Client: The target is a diguanylate cyclase from Acinetobacter, with this sequence: MANQSSLAVYMIDVDYFKNYNDYYGHLKGDYILKTLVQTIQQILPENGFLARYGGEEFAVLLADISWQEAKAFAEQLCEVIRQLNLEHANRGDDKTWISIGVGAAIMDAEHIYKNVDRLLKTADQQLYQAKILHDSACIK

The starting minibinder is: SKDRIIRKFGRVVDFDEIDPELFRELVREIRERFGKPYVIAFLKIRLRSVDYEPEDESEEEKEARKRFKKLLEKLLKMIEESDD

Predicted complex (target, then binder):
């Protein structure tokens, strides 16, 4: 059988991270980011890739994953960070913990993209929606 | 090989100086194992990482980042222009 390659991209951003640094200082912010990386690494599949590409932005790449698995992983990312119960006393909403937004997109036999740029753009758009909601995953 | 790739993948990717020949080998292994779309996504994400300018970056670090950016752009072009 011809290989069905799939590629899921997750764009991740920390909710209200500027507010966090303003309140707790950049050293504590850096410590939080390291903790988030370690937590994400604990649930990352063997074939997964995790990168930090901005101050508080991360990306994950997964291969050979179904749509249902990709959706579950996006939700799991939000859940494992939420479960850390890390204090954030300076959010712009009524929550008091560190949370993330996750935007994801999958390219597979049922989700066709012209190229990788389109896939990445879709993940970015999903992250934009997730950032408005906070503590949420959006996947397409 | 496989374990080495996974170990490098499972870490936060900082802008630490990377031996260009080792990085080319890594890129080749990623493409071989996961295919062309995956390695293109990998390279494009690394390009986003290298465009981030640290606040207290030294001139030496800035030049290293620019060299790495050029390597990424070259590898990406080669792979995007290659056959499947």
């Amino acid at each position: 059988m011809a290989n069905q390659s799939s590629l899921a991209v997750y764009m991740i951003d920390v909710d209200y991270f500027k507010n966090y640094n303003d309140y707790y200082g950049h050293l504590k912010g850096d410590y939080i980011l390291k903790t988030l990386v370690q937590t994400i690494q604990q649930i990352l599949p063997e074939n997964g890739f995790l990168a930090r590409y901005g101050g508080e932005e991360f990306a994950v790449l997964l291969a050979d994953i179904s749509w249902q698995e990709a959706k579950a992983f996006a939700e799991q990312l939000c859940e494992v960070i939420r479960q850390l119960n890390l204090e954030h006393a300076n959010r712009g909403d009524d929550k008091t913990w560190i949370s993330i937004g996750v935007g994801a997109a999958i390219m597979d036999a049922e989700h066709i993209y012209k190229n990788v740029d389109r896939l990445l753009k879709t993940a970015d758009q999903q992250l934009y929606q997730a950032k408005i909601l906070h503590d949420s995953a959006c996947i397409k | 090989s496989k374990d080495r790739i996974i170990r490098k993948f499972g870490r936060v990717v900082d802008f630490d100086e990377i031996d260009p020949e080792l990085f080319r080998e890594l890129v080749r292994e990623i493409r071989e194992r996961f295919g062309k779309p995956y390695v293109i996504a990998f390279l494009k994400i690394r390009l986003r990482s290298v465009d981030y300018e640290p606040e207290d970056e030294s001139e030496e670090e800035k030049e290293a980042r620019k060299r790495f950016k050029k390597l990424l752009e070259k590898l990406l072009k080669m792979i995007e222009e290659s056959d499947d």

Consultant: Every structure and effect on binding described here comes from calculation rather than experiment.

Client: What happens with I6F, P37N and Y52N in the binder?

Consultant: The prediction is essentially unchanged, so the starting design remains our baseline. Binder F6 reaches target F49, while N37 keeps proline's contact with target M107 and adds V116. Binder N52 trades the tyrosine's packing against target G54 and G55 for a hydrogen bond to the backbone of Y53. These changes may be small, or may cancel.

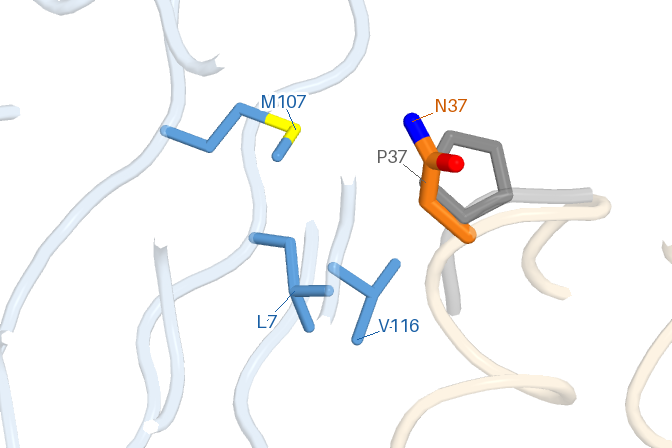
P37N beside target L7, M107 and V116, with the old side chain gray, the new one orange and target residues blue. Throughout, dashed lines are the polar contacts of just the one model drawn; the discussion ignores those that don't recur across predictions.

Client: How about K44S, R48E and Y52F?

Consultant: That is a predicted loss. Binder K44 and R48, on helix 3, form salt bridges with target D117 and D124, and both bridges disappear: serine is short and neutral, and glutamate reverses the charge. Binder F52 still touches target G55. The missing charge pairs are the likeliest cause.

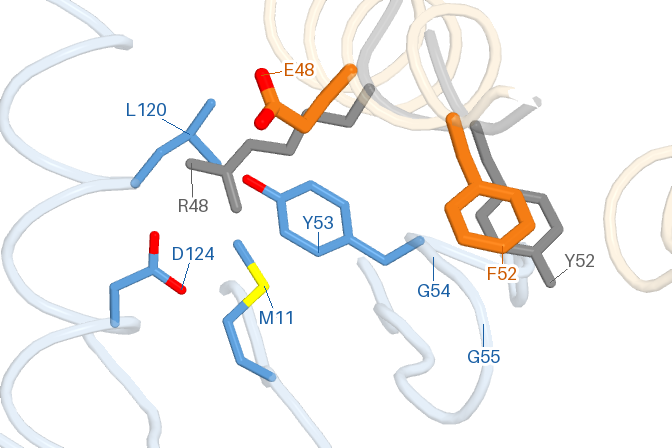
Y52F and R48E with target M11, Y53, G54, G55, L120 and D124.

Client: And F9Y, F34L and Y38F?

Consultant: The variant ties with the baseline in silico and is not kept. Binder Y9 loses the contact with target F49, but the pose shifts and binder I6, I30, L34 and F38 all meet that ring. Lacking a hydroxyl, F38 also gives up the hydrogen bond to the target's N47 backbone. The new packing may offset these losses.

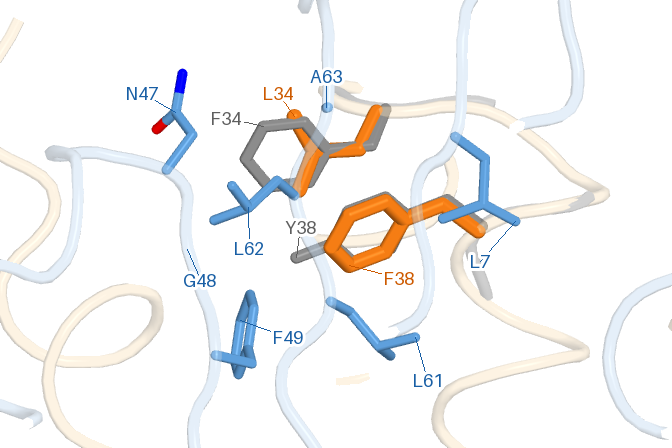
Y38F and F34L near target L7, N47, F49, L61 and A63.

Client: What do V13A, A41K and F42Y do?

Consultant: They bring a large predicted loss, with no reliable bound arrangement to inspect. In the baseline, binder A41 sits against target L61 and binder F42 against target F49, while V13 makes no lasting contact. A long, charged lysine probably fits poorly in alanine's small hydrophobic space, though the other replacements may contribute.

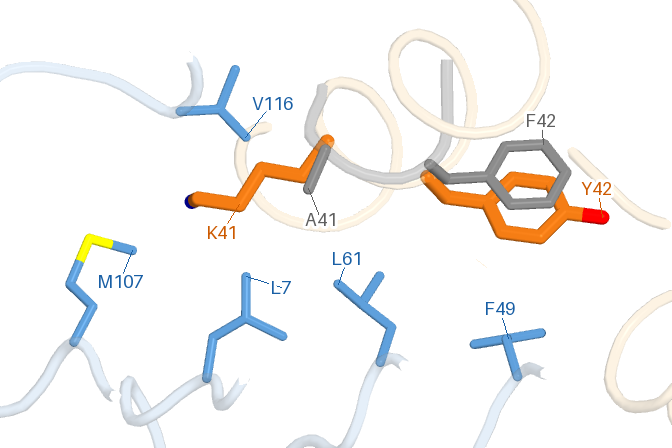
A41K and F42Y with target L7, F49, L61, M107 and V116.

Client: What about G10A, R11F and A41E?

Consultant: The calculation strongly disfavors them. Binder A10 gains contact with target F49 and L50, and binder F11 with target V37 and Q41. However, E41 now lies among the target's L7, V9, L61, V116 and L120, the pose moves, and binder R48 loses its salt bridge. Burying a carboxylate among nonpolar side chains is costly, and plausibly outweighs the added packing.

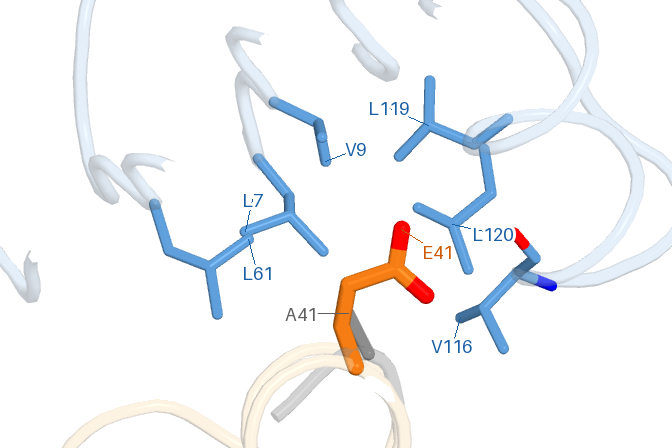
A41E among target L7, V9, L61, V116, L119 and L120.

Client: How do I6V, R33Y and Y52F fare?

Consultant: There is no clear predicted change, and the baseline stays. Binder V6 lies along target E46, N47 and G48, while position 33 remains out of steady contact. Binder F52 covers target G54 and G55 just as tyrosine does, suggesting that the hydroxyl matters little there.

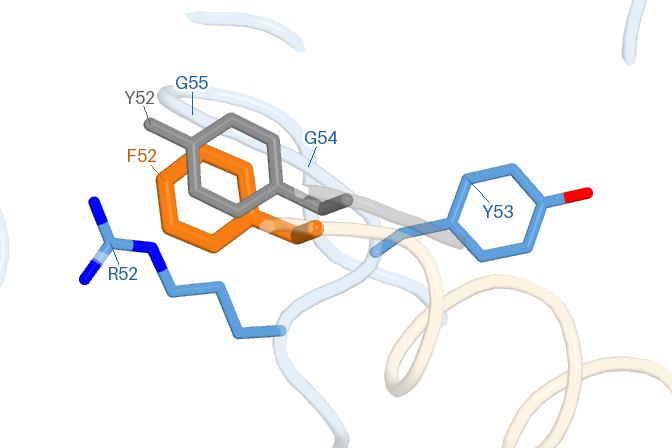
Y52F beside target R52, Y53, G54 and G55.

Client: Suppose the replacements are I40F, A41P and R48K.

Consultant: That variant underperforms badly in silico, and its placement on the target is uncertain. All three positions are on helix 3, where the original residues meet target V116, L61 and D124, respectively. Proline lacks the backbone hydrogen a helix normally uses and may distort this one, but its effect cannot be separated from the others.

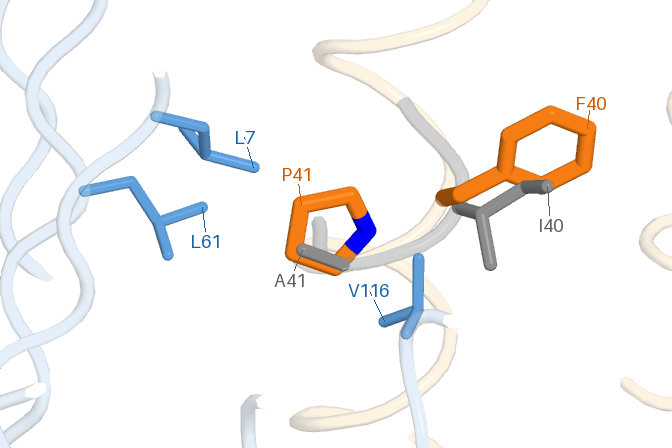
A41P and I40F with target L7, L61 and V116.

Client: What comes of I6F, R11E and R46L?

Consultant: A predicted gain, making this the new baseline. Where binder I6 only grazes target E46, F6 rests on G48 and F49. Binder L46 keeps arginine's contact with target F49 using a nonpolar side chain, and E11 has no stable partner. The pose adjusts, adding hydrogen bonds from binder R7 to the target backbone at E46 and G48, and between the backbones of binder F9 and target R52. A more hydrophobic surround for F49 may help, but I6F also appears in an earlier neutral variant, so the credit belongs to the combination.

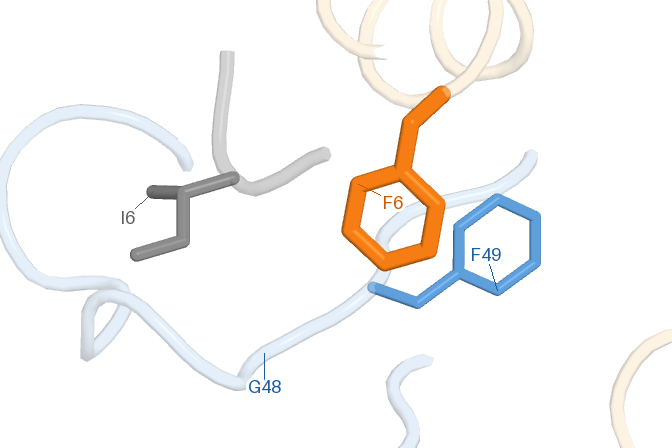
I6F near target G48 and F49, with the old binder laid onto the new pose.

Client: From that baseline, what about F6Q, F9Y and I45V?

Consultant: They are disfavored by the calculation. Binder Q6 leaves target F49 for L44 and L50, Y9 loses the backbone bond to target R52, and both hydrogen bonds from binder R7 go. On helix 3, the shorter V45 reaches target A59 but no longer L61. Either helix could account for the loss.

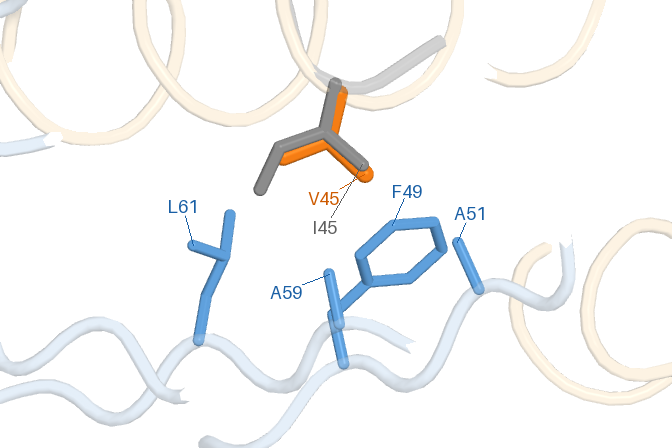
I45V with target F49, A51, A59 and L61.

Client: And P37D, K44M and Y52K?

Consultant: This variant underperforms in silico. Binder M44 still lies against target D117 and L120 but cannot form a salt bridge. Binder K52 makes a new one with target E57, and D37 adds contact with target V116, yet the pose shifts and binder R7 loses its hydrogen bonds. The new charge pair apparently does not compensate.

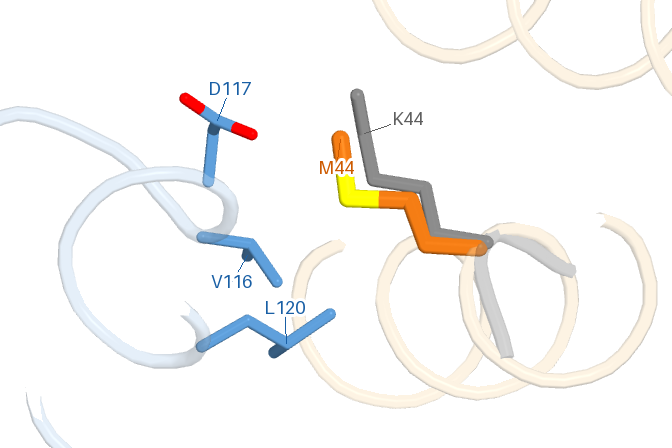
K44M beside target V116, D117 and L120.

Client: What is the outcome for Y38H, I45R and Y52A?

Consultant: A large predicted loss, and no dependable model of the complex. In the baseline, binder Y38 and I45 cover a hydrophobic stretch of target strands, including L7, A59, L61 and A63. A smaller, polar histidine and a charged arginine probably suit it poorly, while alanine removes the ring lying over target G54 and G55.

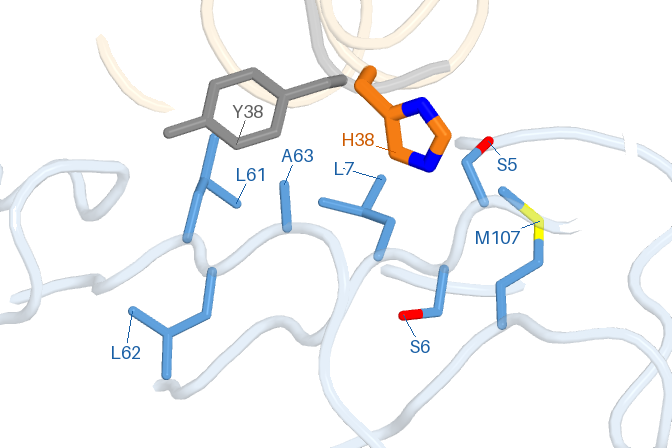
Y38H near target L7, L61, L62, A63 and M107, with the variant laid onto the earlier design's pose.

Client: How about V12E, A41Y and I45L?

Consultant: These are heavily disfavored by the calculation, which cannot place the binder with confidence. In the baseline, binder V12 only brushes target R52, whereas A41 and I45 both meet target L61. A bulky ring at 41 may crowd that spot, and leucine's different branching at 45 could add to the problem.

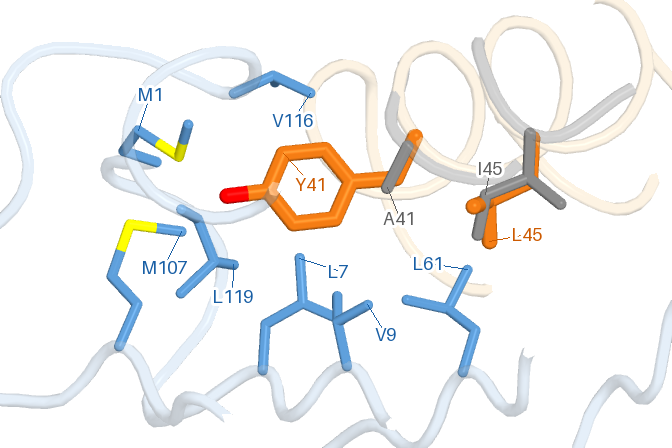
A41Y and I45L with target L7, V9, L61, M107, V116 and L119.

Client: What happens with F9Y, Y38F and K44L?

Consultant: The result is a predicted loss. Binder F38 keeps the ring's packing but drops the hydrogen bond to target N47, Y9 slips off target F49, and binder R7 loses its bonds. L44 touches target V116 and L120, with no bridge to D117. Both aromatic replacements appear in an earlier neutral variant, which casts suspicion on K44L, although the baseline differs.

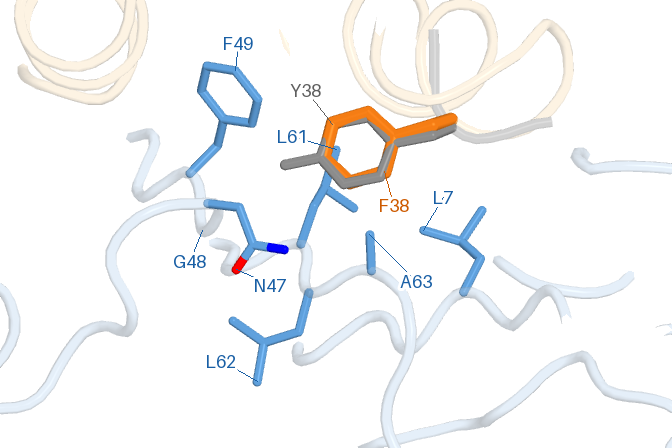
Y38F among target L7, N47, F49, L61, L62 and A63.

Client: And R7Q, P37M and S49W?

Consultant: Together they underperform in silico. Binder M37 adds contacts with target N115 and V116, and W49 adds packing against target R52. Meanwhile, Q7 lacks arginine's hydrogen bonds to the target backbone, and binder F6 loses target G48. Extra contact along helix 3 seems not to repay what helix 1 gives up.

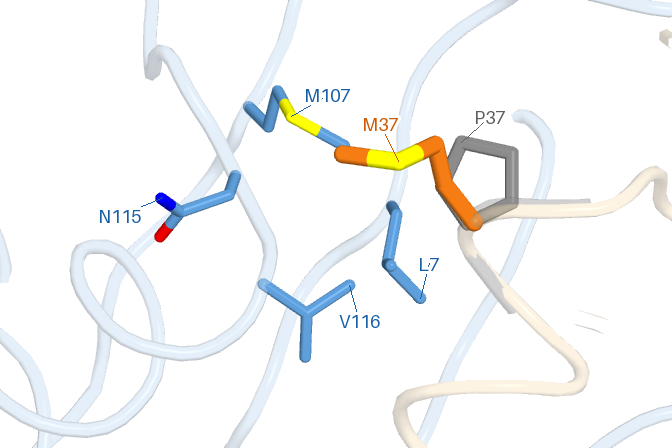
P37M near target L7, M107, N115 and V116.

Client: What do F42L, K44D and L46E give?

Consultant: The predicted loss is large. Binder D44 replaces the positive partner of target D117 with a like charge. Binder L42 and E46 still touch target F49, but one offers less surface and the other brings a charge to a nonpolar ring. Binder R7 loses its hydrogen bonds too. Contacts can persist even as their chemistry becomes less suitable.

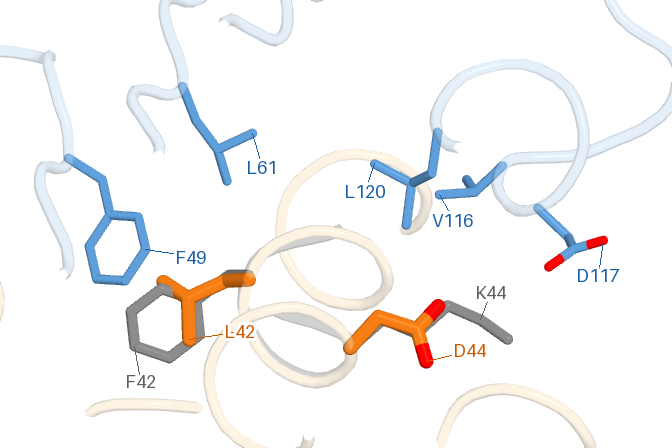
K44D and F42L with target F49, L61, V116, D117 and L120.

Client: How does the variant with F6L, F9W and F34I do?

Consultant: The calculation disfavors it. Binder L6 only skims target F49, W9 finds no consistent contact, and I34 hardly reaches target A63. The bonds from binder R7 also disappear. All three replacements are hydrophobic, so phenylalanine's size and shape probably matter at one or more of these positions.

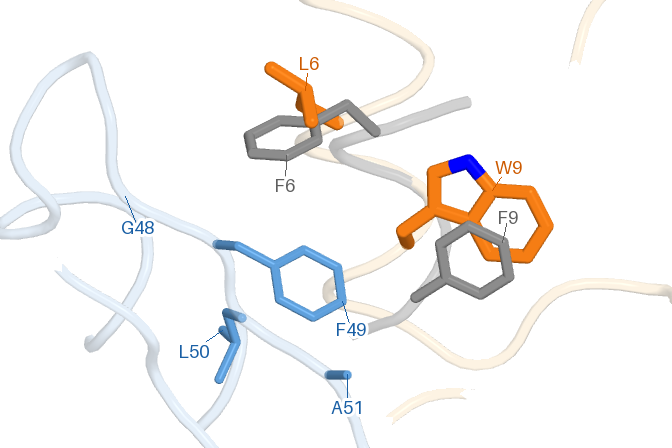
F9W and F6L beside target G48, F49, L50 and A51.

Client: What about F9Y, A41W and R48I?

Consultant: That variant underperforms by a wide margin in silico. Binder W41 meets target L7, M107, V116 and L119 instead of L61, and the pose moves. Binder I48 cannot bridge to target D124, and positions 7 and 9 lose their hydrogen bonds. Tryptophan may wedge helix 3 out of place, consistent with the large losses in every variant that replaces A41.

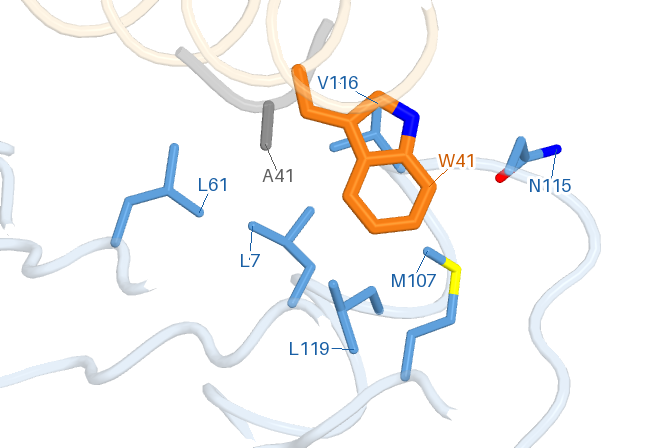
A41W among target L7, L61, M107, N115, V116 and L119.

Client: And G10A, V12P and S49A?

Consultant: This variant is favored by the calculation and becomes the baseline. Binder G10 meets target L50 through a backbone hydrogen bond, whereas A10 packs against it. P12, like valine, only grazes target R52. Binder A49 gives up serine's hydrogen bond to that residue's backbone but stays against target Y53. The contacts alone do not explain the gain. Alanine may steady the helices and proline the loop, but no variant isolates these effects.

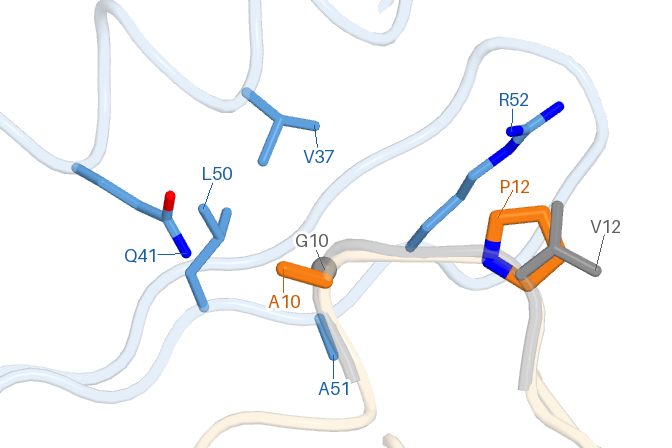
G10A and V12P near target V37, Q41, L50, A51 and R52.

Client: Which design comes out best overall?

Consultant: The one carrying I6F, R11E and R46L together with G10A, V12P and S49A, a large predicted gain over the start with a confidently modelled interface: SKDRIFRKFAEPVDFDEIDPELFRELVREIRERFGKPYVIAFLKILLRAVDYEPEDESEEEKEARKRFKKLLEKLLKMIEESDD

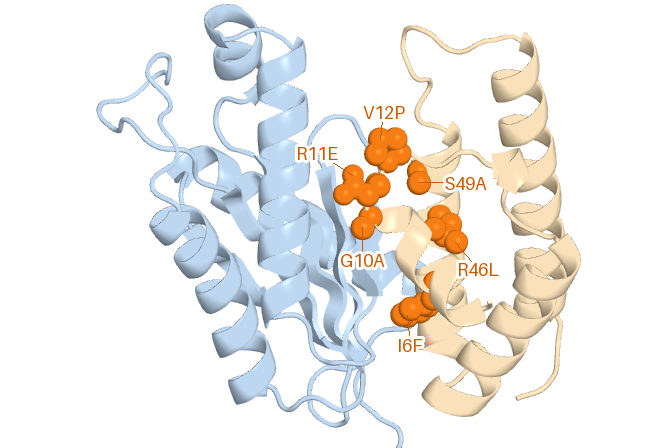
The final complex, with the target pale blue, the binder pale orange and side chains that differ from the start as orange spheres.

Client: So what does this target want from a binder?

Consultant: The predictions favor a closely fitted hydrophobic core with positive charges beside it. On helix 3, that means an aromatic residue at 38, alanine at 41 and isoleucine at 45 around target L61, with K44 and R48 pairing with target D117 and D124. Binder F6, F9, F42 and L46 give target F49 a nonpolar surround, while the backbone of F9 bonds to target R52. Alanine suits binder positions 10 and 49, and 52 appears more tolerant.

Because the replacements come in groups, these preferences are inferences. The predictions argue against bulk, charge or proline at binder position 41, against removing the positive charges at 44 and 48, and against trading the hydrophobic contacts around target F49 and L61 for charged ones.